Client: The target is a DinB family protein from Gammaproteobacteria: MTDAVEAVIRGNLEAIDQCSAVLRCVSAEQYCAVSSPIISSSMGAHFRHILDIYRSIMLAFSLDLDESVLIDYDKRRRGAACETEQAVAKSEFVALRCWIQSVSDNLLTKTVRVKTEVTLEETEHVRLDSNLLRELTFASSHAVHHLAIISILARLQNICVDTNLGVAPATASYLRSADAS

My starting nanobody, numbered sequentially rather than by an antibody scheme, is: EVQLQASGGGLVQAGGSLRLSCAASGRTSLINAMAWFRQAPGKEREFVTAIILDVGYTSYTDSVKGRFTISRDNAKNTVYLEMNSLKPEDTAVYYCATGLFFADDPEDSEKGVQYWGQGTQVTVSS

In silico complex, binder last:
């Protein structure tokens, strides 16, 4: 309903569509390839990270919402097929796109709690107050971060990708205004 | 909302075969994967097999690999579980499930489930 809600949904759909576009132009071998020593993880690992953040949000809104809503970003799918099977990742992004389009306005402003690790040298978790709209803004920013790494992996493998792959929204706006002048 | 209707359970002798089916209805556009879980008496529910519907990717728990086959009929929104060479330890209530993201790790397998069907009993006599 609000312009902010519509914009956040659009930003998430844009990030998801960038993921799907890359998945359409890489081979299964390229998906799993590692470009050591520059980057020690595959494209598949980065796509799984994107999917895991969105999955954590989606699971918090399961049918059993009588409990307080907690988004646990530290839950990870170790060994998930989406990391190694490109076709599985494609399918998960299609389902995610459908879910993002189906989320109602009243759910988007619902308060939630977020559990996340915040330090590097020790394990320290925090619980923070938030809402779904703010967490979807985080999710798309997180996706852009991984898409920037994925764009590097693609270029290292001589895969032609869109010049806007993994470019932050504010950077894209700057580049458009610079081109117009 | 998605409803799941499981059928095909029953009593069978060891070495025998059964075929389970699970039909999905309702908002089936929200379904990405369908799976079978089972719960033996006194045990926790465990993952058996899953299929990613649009691409046909399948996964199986080790104890059923080579004996069980999951398949799909997307026109009918139905999956099948062909169970061959049945053993007494396969005795359980079998549950059809659907969700967006499944893992075949026993500790995480149920977290991706959005909708459960009612269970169907499979009993394998010695």

Consultant: All structures and effects here come from computed predictions of the interface, not from measurements.

Client: Binder Phe102, in CDR3, has no steady contact with the target. What does F102L do to predicted binding?

Consultant: It strengthens predicted binding, so this mutant becomes the reference, the best design so far and the base for further edits. Leu102 has no lasting contact either, but binder Asp104 gains a salt bridge to target Arg77 and rests against Ala80, while nearing the like-charged Glu92. The benefit may be indirect, through how the loop settles.

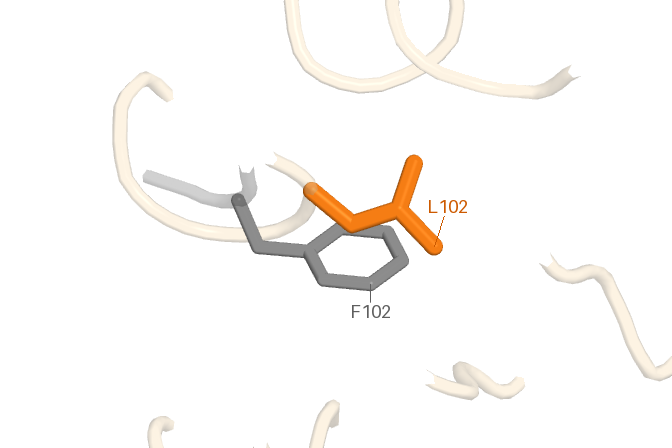
F102L is shown with the old side chain gray and the new one orange; target residues, blue in close-ups, are too distant to appear here. The close-ups each come from a single predicted structure, whose polar contacts are dashed; only those that persist from model to model count as bonds in the text.

Client: Binder Phe101 lies against target Arg55, Met58 and Glu92. Is binding predicted to be tighter or looser after F101K?

Consultant: Much looser, in the prediction. No reliable bound arrangement emerges. Lysine probably cannot replace the broad ring against Met58, and it brings positive charge near Arg55.

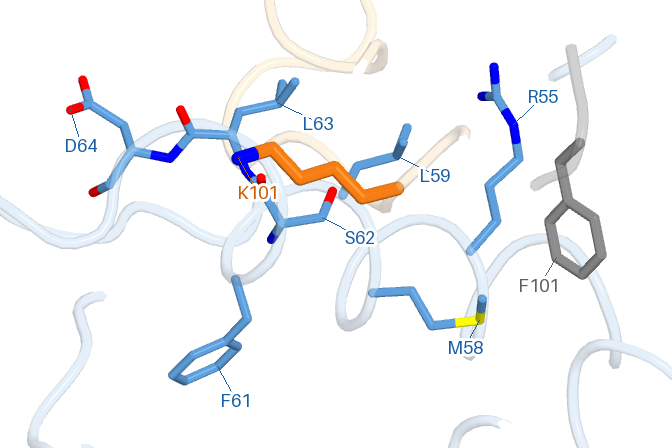
F101K is laid onto the reference pose, with target residues including Arg55, Met58 and Leu59.

Client: Binder Tyr57, in CDR2, touches target Ala81, Glu85 and Val88. Help me understand how Y57I affects recognition.

Consultant: Predicted recognition suffers, and the binder cannot be placed with confidence. A short, branched side chain may fail to span the patch that tyrosine covers.

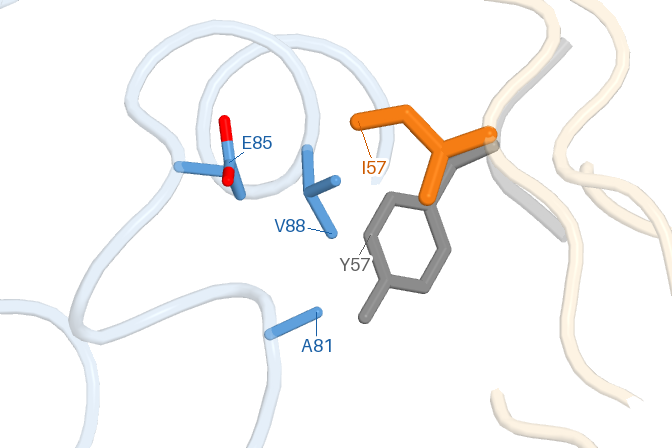
Y57I is shown beside target Ala81, Glu85 and Val88.

Client: Binder Asp54, also in CDR2, hydrogen-bonds to target Ser91. Imagine the reference with only D54Q added. How would its expected affinity compare?

Consultant: Expect lower affinity. Gln54 finds no steady partner. Binder Asn32 gains packing against Ser91, but binder Ile52 leaves target Val88, and binder Asp104 loses target Arg77 and Ala80. The longer, neutral amide seems a poor fit for aspartate's hydrogen bond.

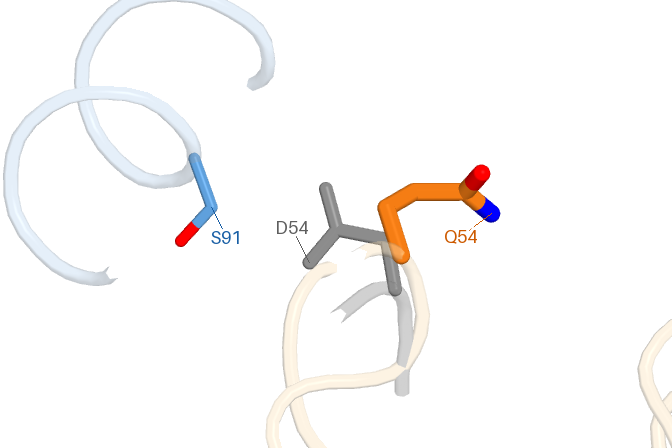
D54Q is shown beside target Ser91.

Client: D54L replaces that same partner of target Ser91. How does this mutant compare with the reference in predicted affinity?

Consultant: It is predicted to fall far short, with no dependable docking. Leucine is about aspartate's size, but its side chain cannot hydrogen-bond, which suggests that polarity matters here.

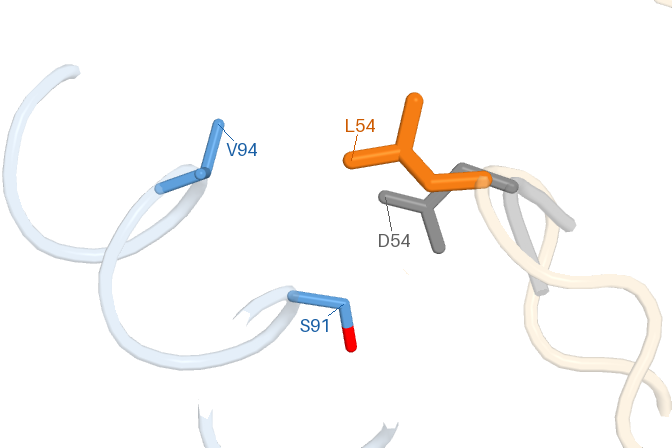
D54L is shown with target Ser91 and Val94.

Client: I need a binder at least as good as the reference. Does Y57L, replacing the ring against target Ala81, Glu85 and Val88, clear that bar?

Consultant: No, the prediction puts it far below, and its placement is uncertain. Like isoleucine, leucine lacks tyrosine's reach and polar tip, so hydrophobicity alone appears insufficient.

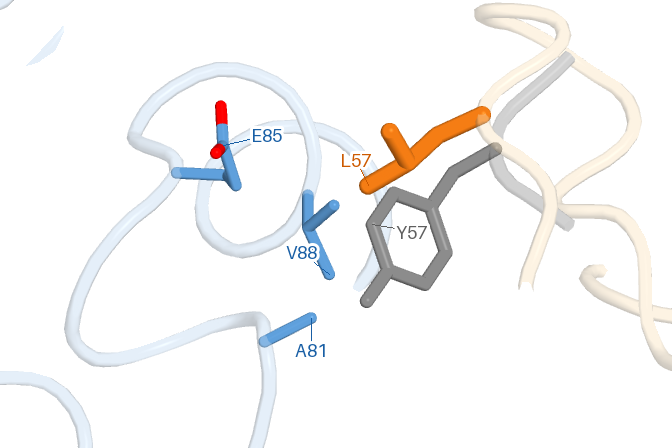
Y57L is shown with target Ala81, Glu85 and Val88.

Client: Binder Ile52, in CDR2, rests on target Val88. What does I52H do to modelled binding?

Consultant: It weakens modelled binding. His52 still meets Val88, and binder Phe101 gains a backbone hydrogen bond to target Arg55. However, binder Asp104 parts from target Arg77, Ala80 and Glu92. Losing the Arg77 salt bridge may outweigh both the new bond and the relief from Glu92's charge.

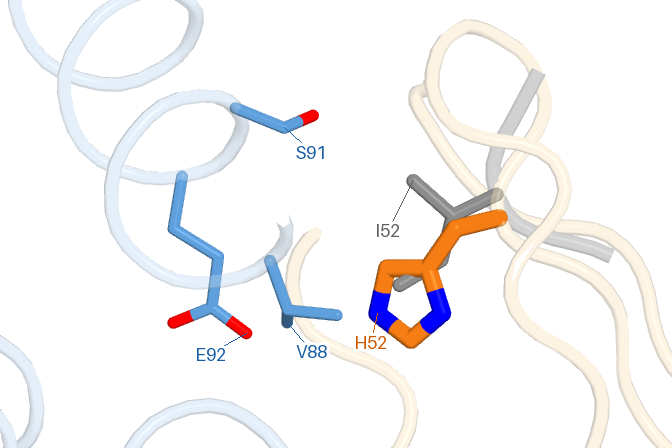
I52H is shown near target Val88, Ser91 and Glu92.

Client: Binder Leu100, in CDR3, sits against target Met58. Tighter or looser predicted binding after L100F?

Consultant: Neither, really, in the prediction, so the reference keeps leucine. Phe100 retains Met58 and also reaches target Ala95. This nonpolar patch seems to accept a larger group without rewarding it.

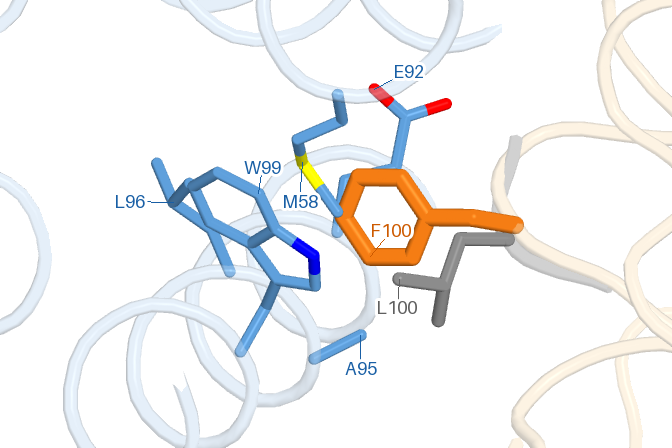
L100F is shown among target residues including Met58, Ala95 and Trp99.

Client: I wonder how L100R, changing that same contact with target Met58, affects recognition.

Consultant: Predicted recognition suffers badly, and no convincing complex forms. Arginine's charge is probably costly to bury on a patch that accepts leucine and phenylalanine.

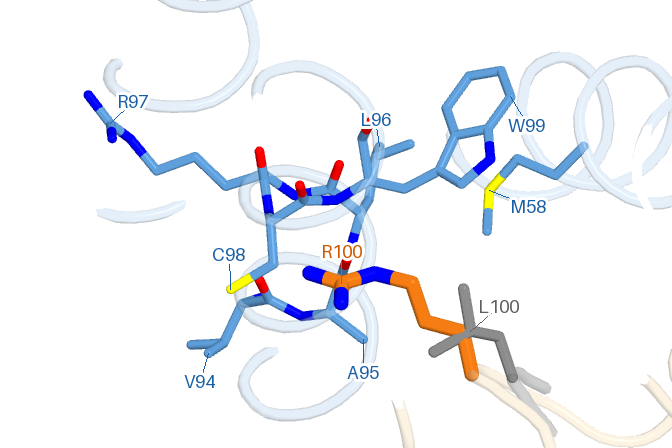
L100R is laid onto the reference pose, with target residues including Met58, Ala95 and Trp99.

Client: Binder Gln114, in CDR3, touches target Ser62. Imagine a version differing only by Q114A. How would its computed affinity compare?

Consultant: Computed affinity is roughly unchanged, and the reference stays. Ala114 gives up the contact, while binder Asp54 gains packing against target Ser91. The Ser62 contact looks dispensable.

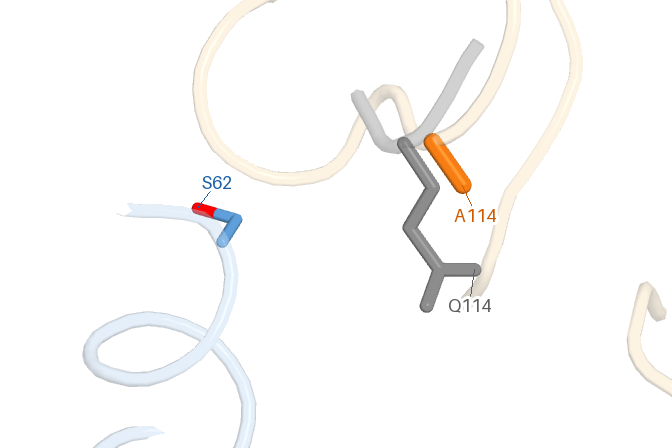
Q114A is shown beside target Ser62.

Client: Back at binder Tyr57, against target Ala81, Glu85 and Val88, how does Y57R compare with the reference in predicted affinity?

Consultant: It is predicted to match closely, and is not carried forward. Arg57 keeps Ala81 and forms a salt bridge with Glu85, but drops Val88. Binder Asp104 also loses target Arg77 and Ala80. The new charge pair plausibly offsets those losses.

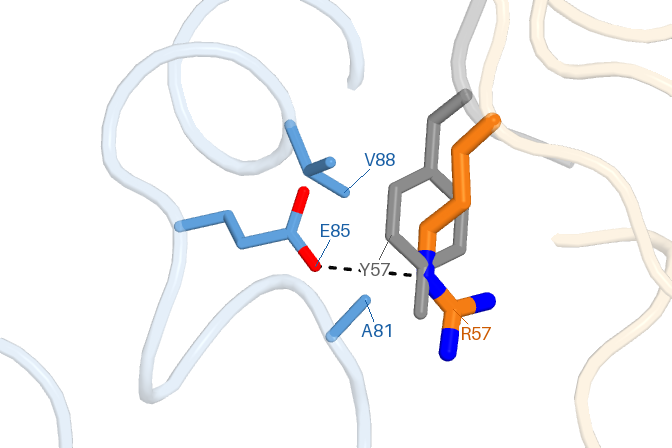
Y57R is shown near target Ala81, Glu85 and Val88.

Client: Y57F removes only the hydroxyl from the tyrosine on that patch. Is this mutant at least as good as the reference?

Consultant: No, it is predicted to fall well short. There is no trustworthy pose to read contacts from. Since arginine is tolerated while isoleucine, leucine and phenylalanine are not, I infer that this position wants a long side chain ending in a hydrogen-bond donor.

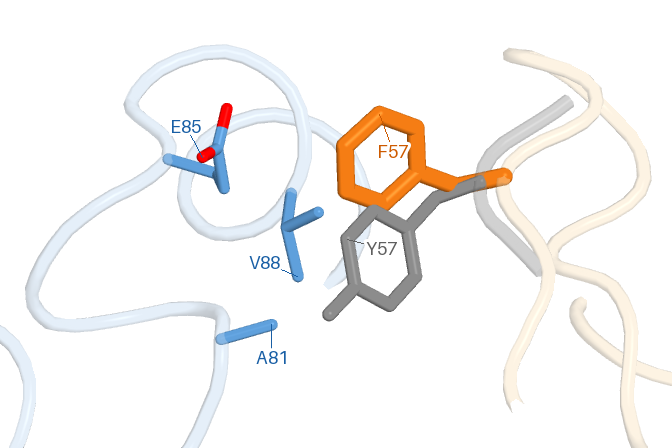
Y57F is laid onto the reference pose beside target Ala81, Glu85 and Val88.

Client: L100G removes the binder side chain that meets target Met58. What does it do to predicted binding?

Consultant: It greatly weakens predicted binding and leaves the binder's position unresolved. Glycine offers nothing to cover Met58 and may also make CDR3 too flexible.

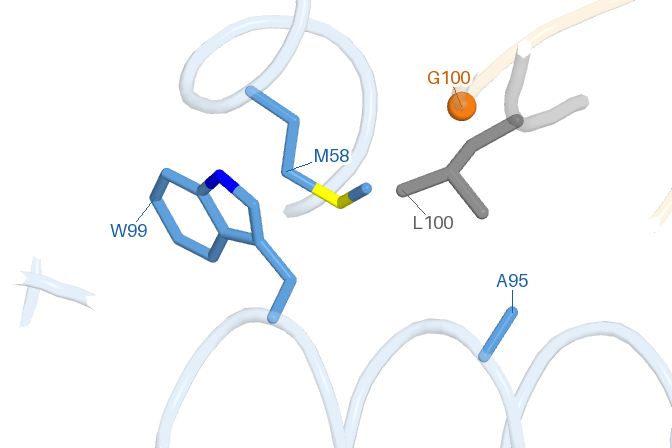
L100G is laid onto the reference pose near target Met58, Ala95 and Trp99.

Client: Binder Asp108, in CDR3, forms a salt bridge with target Lys75. Should I expect tighter or looser binding after D108A?

Consultant: Expect much tighter binding. This mutant, which retains F102L, becomes the reference. Ala108 has no steady target partner, but binder Asp104 adds a backbone hydrogen bond to target Arg77 and packing against Val88 and Glu92. Binder Tyr57 loses its packing against target Glu85. Removing one charge from an acidic stretch may let the loop seat better, more than repaying the lost salt bridge.

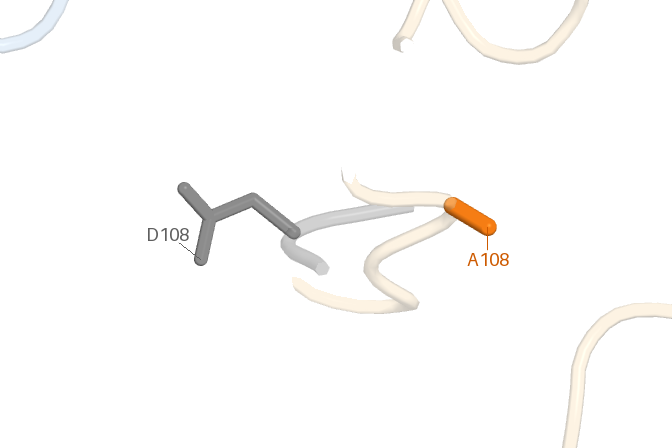
D108A is shown with the old binder laid onto the new pose and no target residue near enough to draw.

Client: Binder Asp104 now pairs with target Arg77, hydrogen-bonds to the backbone of Ala81 and Cys82, and nestles among Ala80, Ala81, Val88 and Glu92, despite sharing Glu92's charge. How does D104F affect recognition?

Consultant: Predicted recognition suffers severely. The binder shifts, and Phe104 holds no steady contact. Binder Asp105 loses its salt bridge to target Arg55, and binder Pro106 leaves target Arg77 and Ala80, though binder Tyr57 regains target Glu85. A bulky ring cannot make aspartate's polar bonds, which probably anchor the loop.

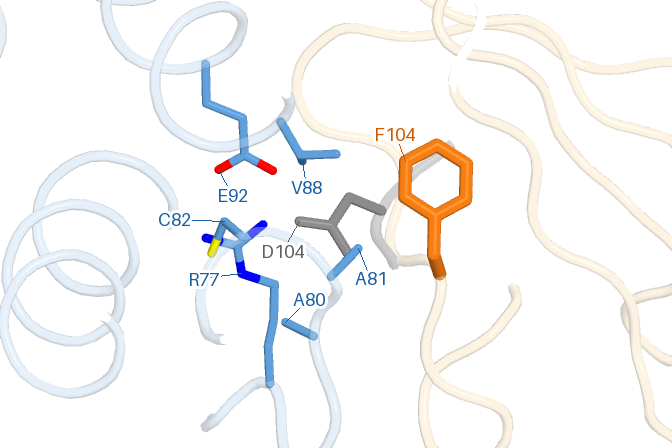
D104F is shown with target Arg77, Ala80, Ala81, Cys82, Val88 and Glu92.

Client: Which design comes out best overall?

Consultant: F102L/D108A, which is predicted to be far better than the start and has a confidently modelled interface: EVQLQASGGGLVQAGGSLRLSCAASGRTSLINAMAWFRQAPGKEREFVTAIILDVGYTSYTDSVKGRFTISRDNAKNTVYLEMNSLKPEDTAVYYCATGLFLADDPEASEKGVQYWGQGTQVTVSS

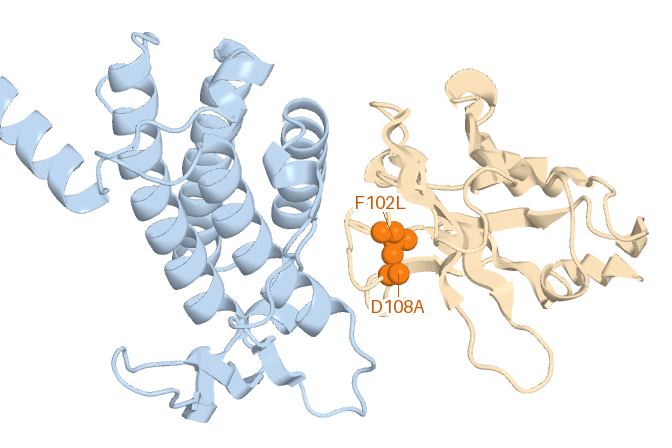
The whole final complex is shown with the target pale blue, the binder pale orange and the F102L/D108A side chains as orange spheres.

Client: What does this target want from a binder?

Consultant: The predictions favor a small acidic anchor at binder position 104, engaging target Arg77 and the loop backbone at Ala81 and Cys82. Nearby, binder Pro106 lies against that loop, while binder Asp105 and Glu107 pair with target Arg55 and Lys75 respectively, though no edit tests those three binder residues.

Over the target helices, they favor hydrophobic bulk around Met58: leucine or phenylalanine at binder position 100 and phenylalanine at 101. In CDR2, they favor Ile52 against target Val88, Asp54 bonding to target Ser91, and a long, polar-tipped tyrosine or arginine at 57.

They disfavor positive charge at binder positions 100 and 101, glycine at 100, histidine at 52, glutamine or leucine at 54, purely nonpolar side chains at 57, and phenylalanine at 104. They prefer leucine at 102 and alanine at 108 although neither steadily touches the target, apparently because both help Asp104 settle into place.